The nanobody covers a patch of the bacterial damage-inducible protein DinB where helices, loops and a short strand meet, presenting hydrophobic side chains, exposed backbone and several charges. Nothing here is measured: every structure and every outcome is computed.

Target sequence: MVTPEHCRLMARYNRWMNEKLYTLCATLSDAERKKDRRAFFRSIHGTLNHLLLGDRIWLGRFLGQPFHVESLAQELYSDFDELRGERARTDDAIDAFVAGLTRKKLEAGFAYRTLVDPQERSAPLWILTTHLFNHQTHHRGQLTTLLSQCGLDPGITDLMWLPDPTDASGHGRPGGAHRGQ

Starting nanobody: EVQLLESGGGLVQPGGSLRLSCAASGRTDDINAVGWFRQAPGKGREFVATINGLVDSTYYGDSVKGRFTISRDNSKNTAYLQMNSLRAEDTAVYYCAASVRFTAFLTEQSRYDYWGQGTQVTVSS

Modelled complex:
């Protein structure tokens, strides 16, 4: 069973990676972000959009506040600046959600319904939060591959280099943006 | 066990405001969400609003969105429903409810384990 501290760590990793990858994506033209690269969600933009969609579906469930979509392939935002702003708002909501988690809540059964199966399901909340963060990392892996194929360097992705949030002095990111580990 | 007591109902003119309170007692640490439902004469209970105890995240029924605000004060174990711009169709008995469940279904009355006795709100000129 994962801990509340683990969930908070994964939420910090989520924001750190999203900010870095969106900054990198912003250096591409809109046409390059939307180019069909035969990826799982076709393009960089499609992959960014799916990441947001998955997070909003799960966050809506966790908060008891329905987020309605017509399909899992639905494009939420075609405008990159709007998508980026909505990503940031969603990251704020994820941080708030994990800040309120307790061990008791994570161990408890959580009832939900998927889009593709109308049958009610239940699982321990910690399994579902694990899925949230695993889904993020899975598709960010697809995104970093697409960016590398564009000649862009995604930089450090290892969780161990996540900045300490208490380091107000601005110490010491590791040297070099990319480690070939 | 949780007990819920509503207060603040009454008679008000269209366009007026009212604030309902829901005081919780007993095993209040078990509460994961507080909701408000209403029942007009001859109708079923309608979802009004819910507040998730985890992050104070709120959700509203379409008929009240923008006019009603749910909030809570944990130090008093009390939830509030601020009702503004009241209309004749808001006339109903308003029920406070508490859920001790973790669920995606906080708009559904079947997911609420404890209920108050209701307070009457009447909007009439």
């Amino acid at each position: 069973m994962v801990t509340p501290e683990h969930c908070r760590l994964m939420a910090r990793y989520n924001r750190w990676m999203n900010e870095k990858l969106y900054t990198l994506c912003a250096t591409l033209s809109d046409a390059e972000r939307k180019k069909d690269r035969r990826a799982f969600f076709r393009s960089i933009h499609g992959t960014l959009n799916h990441l947001l969609l998955g997070d909003r579906i799960w966050l809506g469930r966790f908060l008891g506040q329905p987020f309605h979509v017509e399909s899992l392939a639905q494009e939420l935002y075609s405008d990159f600046d709007e998508l980026r702003g909505e990503r940031a708002r969603t990251d704020d909501a994820i941080d708030a959600f994990v800040a309120g988690l307790t061990r008791k809540k994570l161990e408890a059964g959580f009832a939900y319904r998927t889009l593709v199966d109308p049958q009610e399901r239940s699982a321990p909340l910690w399994i579902l939060t694990t899925h949230l963060f695993n889904h993020q990392t899975h598709h960010r892996g697809q995104l970093t591959t697409l960016l590398s194929q564009c000649g862009l360097d995604p930089g450090i992705t290892d969780l161990m280099w996540l900045p300490d949030p208490t380091d107000a002095s601005g110490h010491g990111r590791p040297g070099g943006a990319h480690r070939g580990q | 066990e949780v007990q819920l007591l509503e207060s603040g109902g009454g008679l008000v003119q269209p366009g007026g405001s009212l604030r309902l309170s829901c005081a919780a007692s007993g095993r209040t640490d078990d509460i994961n969400a507080v909701g408000w439902f209403r029942q007009a004469p001859g109708k079923g209970r309608e979802f009004v609003a819910t507040i998730n105890g985890l992050v104070d995240s709120t959700y509203y029924g379409d008929s009240v969105k923008g006019r009603f605000t749910i909030s809570r004060d944990n130090s008093k174990n009390t939830a509030y429903l601020q009702m503004n711009s009241l209309r004749a169709e808001d006339t109903a008995v308003y029920y406070c409810a508490a859920s001790v469940r973790f669920t995606a279904f906080l708009t559904e009355q079947s997911r609420y384990d404890y209920w108050g006795q209701g307070t009457q709100v009447t909007v009439s000129s």

Numbering is sequential along each chain, with no antibody scheme applied. Edits always name binder residues, and the starting nanobody is the first working design.

The candidate containing Thr107Glu, in CDR3, is predicted to bind more loosely. The threonine grazes target Gly64, and the glutamate only grazes target Pro66. Binder Glu108 gains a salt bridge to target Arg113, so the contacts do not explain the decline. The candidate is set aside.

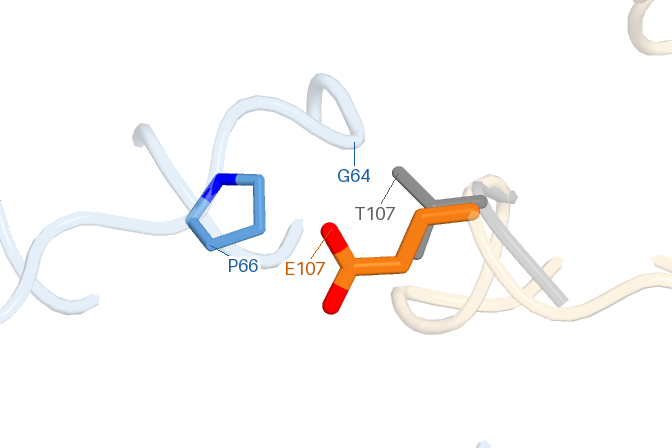
Thr107Glu near target Gly64 and Pro66, with the old side chain gray, the new one orange and target residues blue. Dashes in these pictures mark polar contacts in a single prediction; the text follows the consensus of the predictions, so the two can differ.

Should Phe102Leu, Thr107Glu and Arg111Ser be made together in CDR3, recognition is expected to improve. Leucine keeps the phenylalanine's contacts with target Lys105 and Phe110 and its backbone hydrogen bond to target Ala111, but leaves target Ala108. Serine gives up the arginine's salt bridge to target Glu120, and binder Glu107 again brushes target Pro66. Since Thr107Glu alone is unfavorable, the gain presumably involves the other edits, though neither is isolated. All three enter the working design.

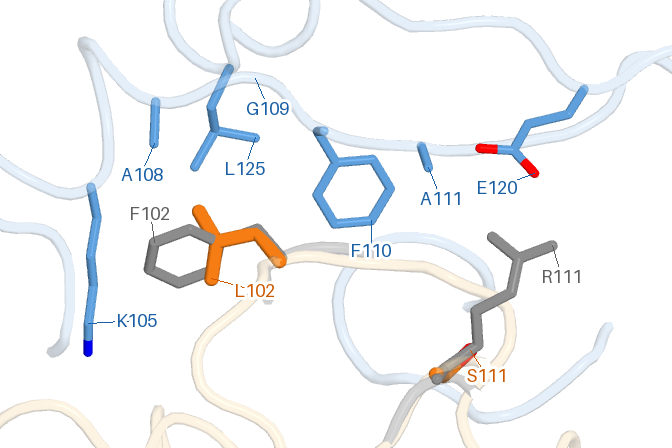
Phe102Leu and Arg111Ser with target Lys105, Phe110, Ala111 and Glu120.

In silico, Ala104Ile should lower affinity sharply. This CDR3 alanine nestles against target Arg61, Phe110 and Tyr112 while its backbone bonds to target Ala111. With isoleucine, no reliable binding arrangement emerges, suggesting a recess too small for a branched side chain. Alanine stays.

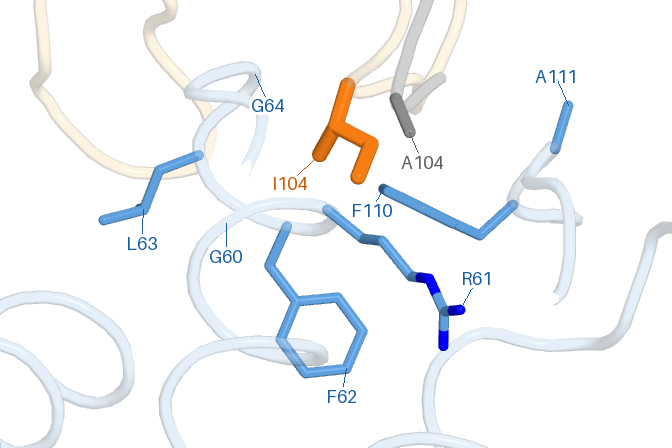
Ala104Ile laid onto the working design's pose, among target Arg61, Phe110 and Ala111.

The sequence containing Tyr59Arg, in CDR2, is predicted to bind far more loosely. Tyrosine rests against target Pro66, whereas arginine only skims target Gly64, Gln65 and Pro66. Aromatic rings pair well with proline, and a flexible, charged chain is probably a poor substitute. New contacts from binder Val55 and Ser57 do not compensate, and tyrosine is retained.

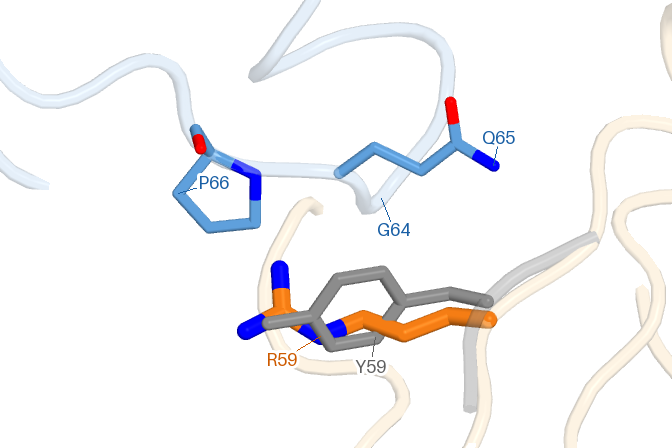
Tyr59Arg beside target Gly64, Gln65 and Pro66.

With Leu102Ile, modelled recognition deteriorates badly. Isoleucine keeps contact with target Lys105 and Phe110 and also reaches target Phe62, Phe97 and Leu125, but the backbone bond to target Ala111 disappears. So do the bond from binder Asn52 to the target Phe62 backbone and the salt bridge from binder Asp30 to target Lys104. Branching next to the backbone may shift the loop, at a cost that extra hydrophobic contact cannot repay. Leucine stays.

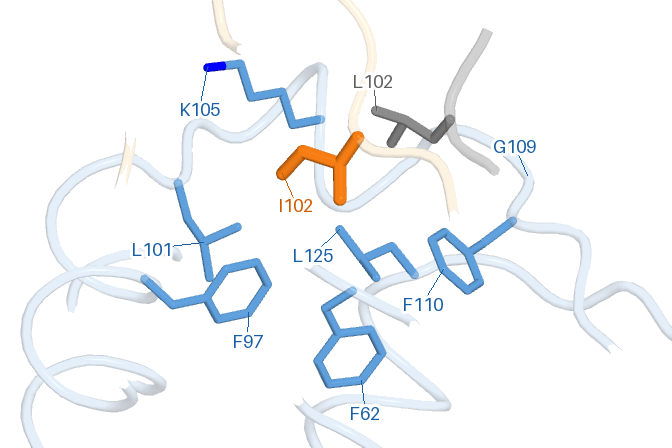
Leu102Ile among target Phe62, Phe97, Lys105, Phe110 and Leu125.

In silico, the CDR3 combination of Leu102Gln, Ala104Ser and Gln109Ala should lower affinity. Glutamine keeps leucine's contacts and adds hydrogen bonds to the backbone of target Lys105, Ala108 and Gly109. Serine adds one to target Ala111 but loses target Tyr112. Binder position 109 has no lasting contact either way. Burying polar groups may cost more than these bonds return, but no single edit can be blamed, and none is kept.

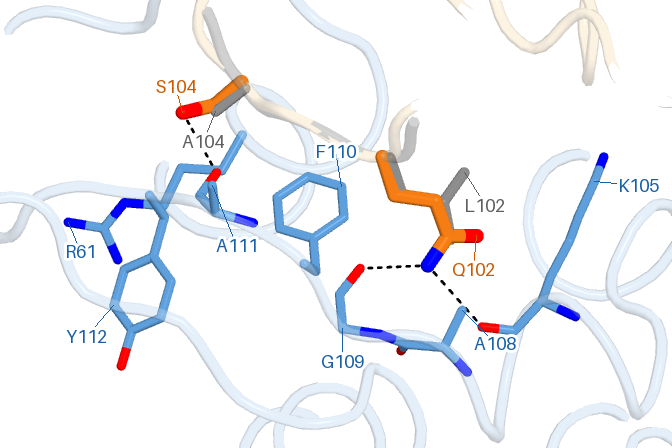
Leu102Gln and Ala104Ser with target Arg61, Lys105, Ala108, Gly109, Phe110, Ala111 and Tyr112.

The candidate containing Thr103Tyr, in CDR3, is expected to bind more loosely. Threonine lightly touches target Arg61, Phe110 and Ala111, while tyrosine settles against Ala111. Elsewhere, binder Leu102 leaves target Lys105, binder Val55 leaves target Ala96, and the Asp30 salt bridge to the target breaks. The large ring may displace its neighbors. The working design is unchanged.

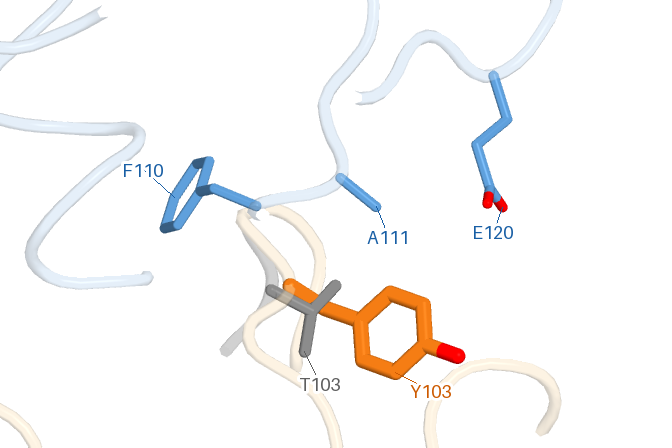
Thr103Tyr near target Phe110, Ala111 and Glu120.

Should Ala104Tyr be made, recognition is predicted to deteriorate severely. Alanine's snug fit against target Arg61, Phe110 and Tyr112 gives way to a complex that cannot be modelled with confidence. As with isoleucine, lack of room is the likely cause, and the edit is dropped.

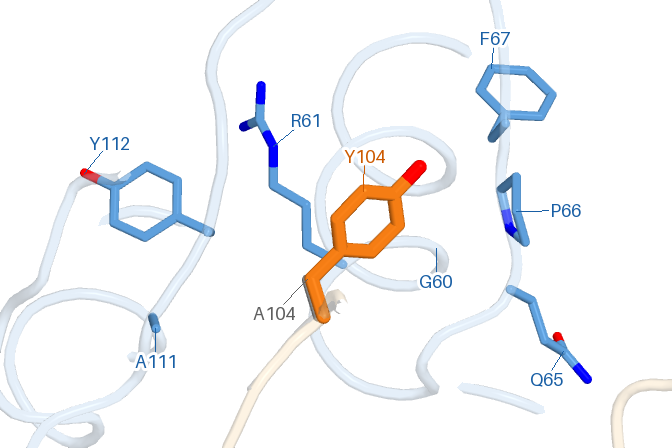
Ala104Tyr with target Arg61, Gln65, Pro66, Ala111 and Tyr112.

In silico, Thr103Ile should raise affinity substantially. Isoleucine turns threonine's glancing contacts into firm contact with target Ala111. Binder Arg101 gains a salt bridge to target Glu120, and binder Leu54 reaches target Phe62 and bonds to the backbone of target Lys105. Binder Phe105 leaves target Ala111, and the Asp30 and Val55 contacts lost with tyrosine are lost here too, so they probably do not explain tyrosine's result. Isoleucine keeps threonine's branching but replaces its hydroxyl with hydrocarbon, which may seat the loop better than a bulky ring does. The edit joins the working design.

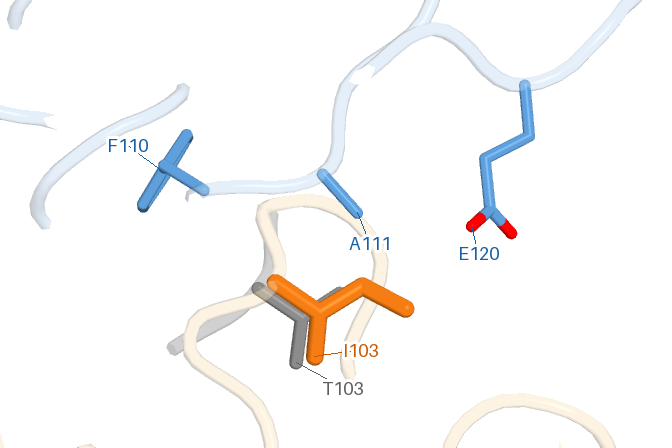
Thr103Ile near target Phe110, Ala111 and Glu120.

The sequence containing Asp29Gln, in CDR1, is predicted to bind much more loosely. The aspartate has no persistent target contact, yet glutamine leaves the complex without a dependable pose. The contacts offer no explanation, and aspartate remains.

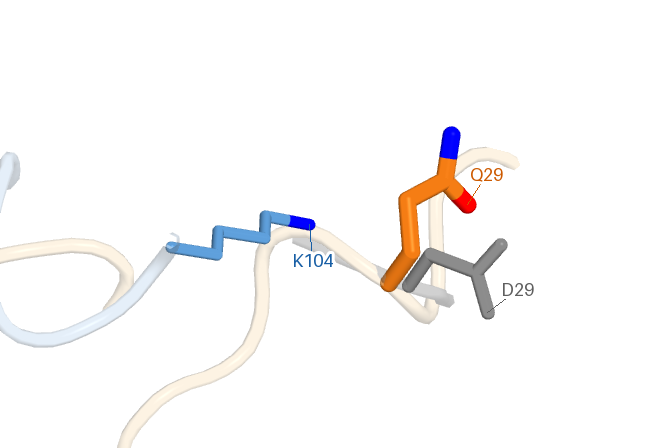
Asp29Gln laid onto the working design's pose, with target Lys104.

Should Asp29Asn be made, computed recognition again falls steeply, with no trustworthy pose. Asparagine is nearly the size of aspartate but, like glutamine, is neutral. The charge may therefore matter, through loop shape or longer-range attraction, although no direct contact shows this. The edit is discarded.

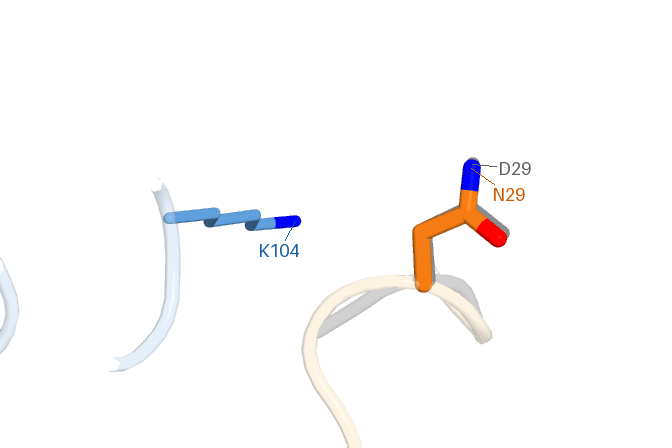
Asp29Asn laid onto the working design's pose, with target Lys104.

In silico, Ser57Asp in CDR2 should lower affinity greatly. Serine lies against target Leu63 and hydrogen-bonds to its backbone, while aspartate only brushes target Leu63 and Gln65. Binder Thr58 also loses its backbone bond to target Gln65, and binder Tyr59 leaves target Pro66. A carboxylate cannot donate a hydrogen bond as a hydroxyl can, and it probably pushes this stretch away. Serine stays.

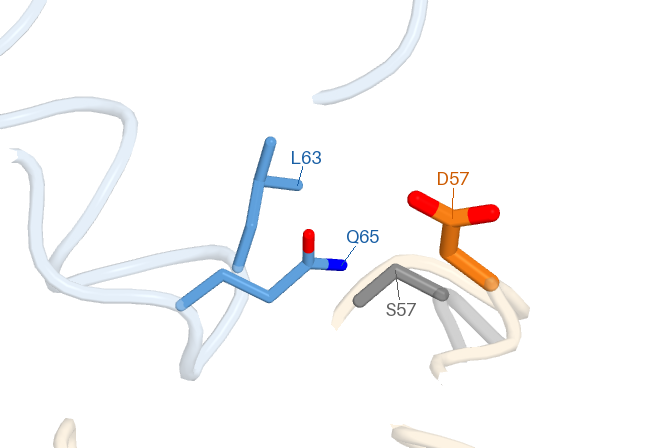
Ser57Asp beside target Leu63 and Gln65.

The candidate containing Leu106Gln, Glu107Leu and Glu108Asp, all in CDR3, is expected to bind far more loosely. Binder position 106 still skims target Gly64, the new leucine sits more closely against target Pro66, and aspartate preserves the salt bridge to target Arg113. These contacts do not account for the drop, and the edits cannot be separated. None is carried forward.

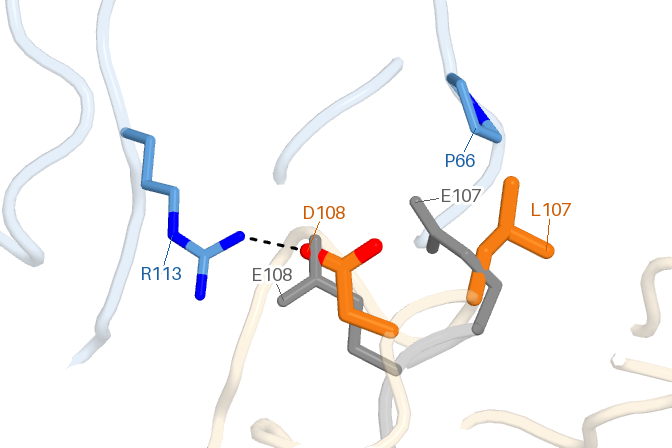
Glu107Leu and Glu108Asp with target Pro66 and Arg113.

Should Leu54Ile be made in CDR2, predicted recognition continues about unaltered. Leucine contacts target Phe62, Phe97, Lys105 and Leu125, with a backbone bond to Lys105. Isoleucine keeps the Phe97 and Lys105 contacts and adds target Gly100, giving up the rest. This hydrophobic patch seems to accept either shape, and the working design keeps leucine.

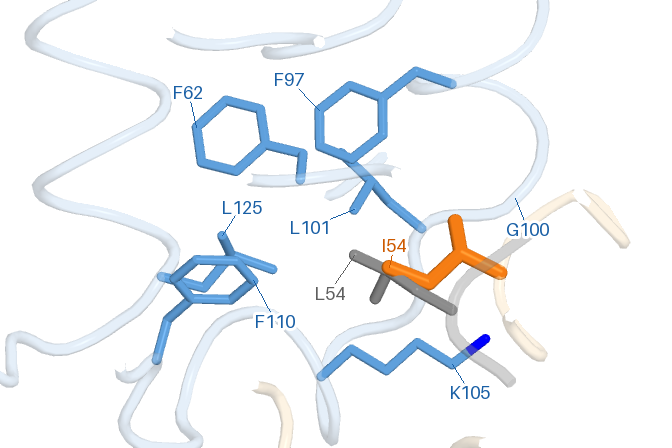
Leu54Ile among target Phe62, Phe97, Gly100, Lys105 and Leu125.

In silico, Thr58Gln, Ala104Leu and Phe105Trp together should lower affinity drastically. Beforehand, binder Thr58 bonds through its backbone to target Gln65, binder Ala104 fills its recess, and binder Phe105 lies against target Tyr112, Arg113 and Glu120. Afterward, no credible pose is found. Crowding at binder position 104 would fit the isoleucine and tyrosine results, but the other edits may contribute. The candidate is set aside.

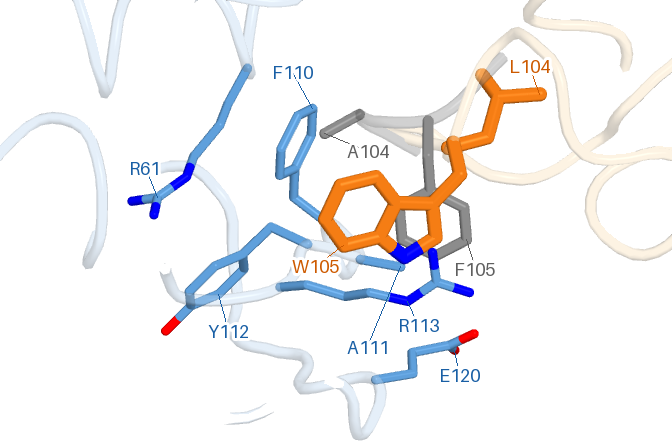
Ala104Leu and Phe105Trp laid onto the working design's pose, with target Arg61, Phe110, Tyr112, Arg113 and Glu120.

The best design overall carries Phe102Leu, Thr103Ile, Thr107Glu and Arg111Ser. It has a confidently modelled interface and is predicted to bind far better than the starting nanobody.

Final sequence: EVQLLESGGGLVQPGGSLRLSCAASGRTDDINAVGWFRQAPGKGREFVATINGLVDSTYYGDSVKGRFTISRDNSKNTAYLQMNSLRAEDTAVYYCAASVRLIAFLEEQSSYDYWGQGTQVTVSS

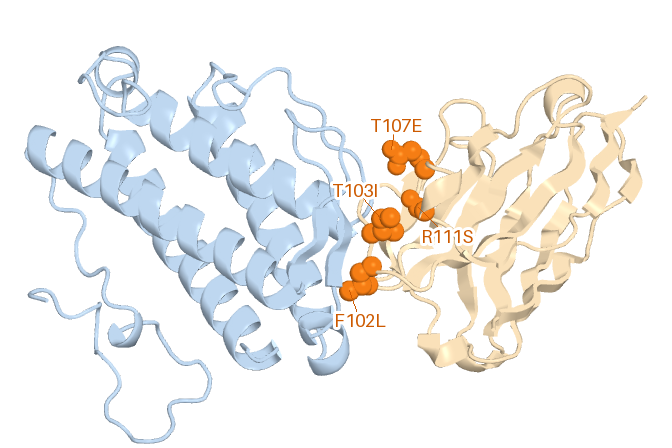
The whole final complex, with the target pale blue, the binder pale orange and the side chains that differ from the start as orange spheres.

The predictions favor a CDR3 that runs along the target's strand, with binder positions 102 and 104 bonding backbone to backbone with target Ala111. They favor leucine at 102, a compact hydrophobic isoleucine at 103 and a tiny alanine at 104. Alongside, binder Phe105 covers target Tyr112, while binder Arg101 and Glu108 pair with target Glu120 and Arg113.

In CDR2, the modelled interface uses leucine or isoleucine at binder position 54 against target Phe97, hydrogen bonds from binder Asn52, Ser57 and Thr58 to the stretch from target Phe62 to Gln65, and an aromatic ring at binder position 59 on target Pro66.

On the binder, the predictions argue against bulk at 104, isoleucine at 102, tyrosine at 103, aspartate at 57, arginine at 59 and neutral amides in place of Asp29. They favor a close fit that preserves the backbone hydrogen bonds over simply adding contacts.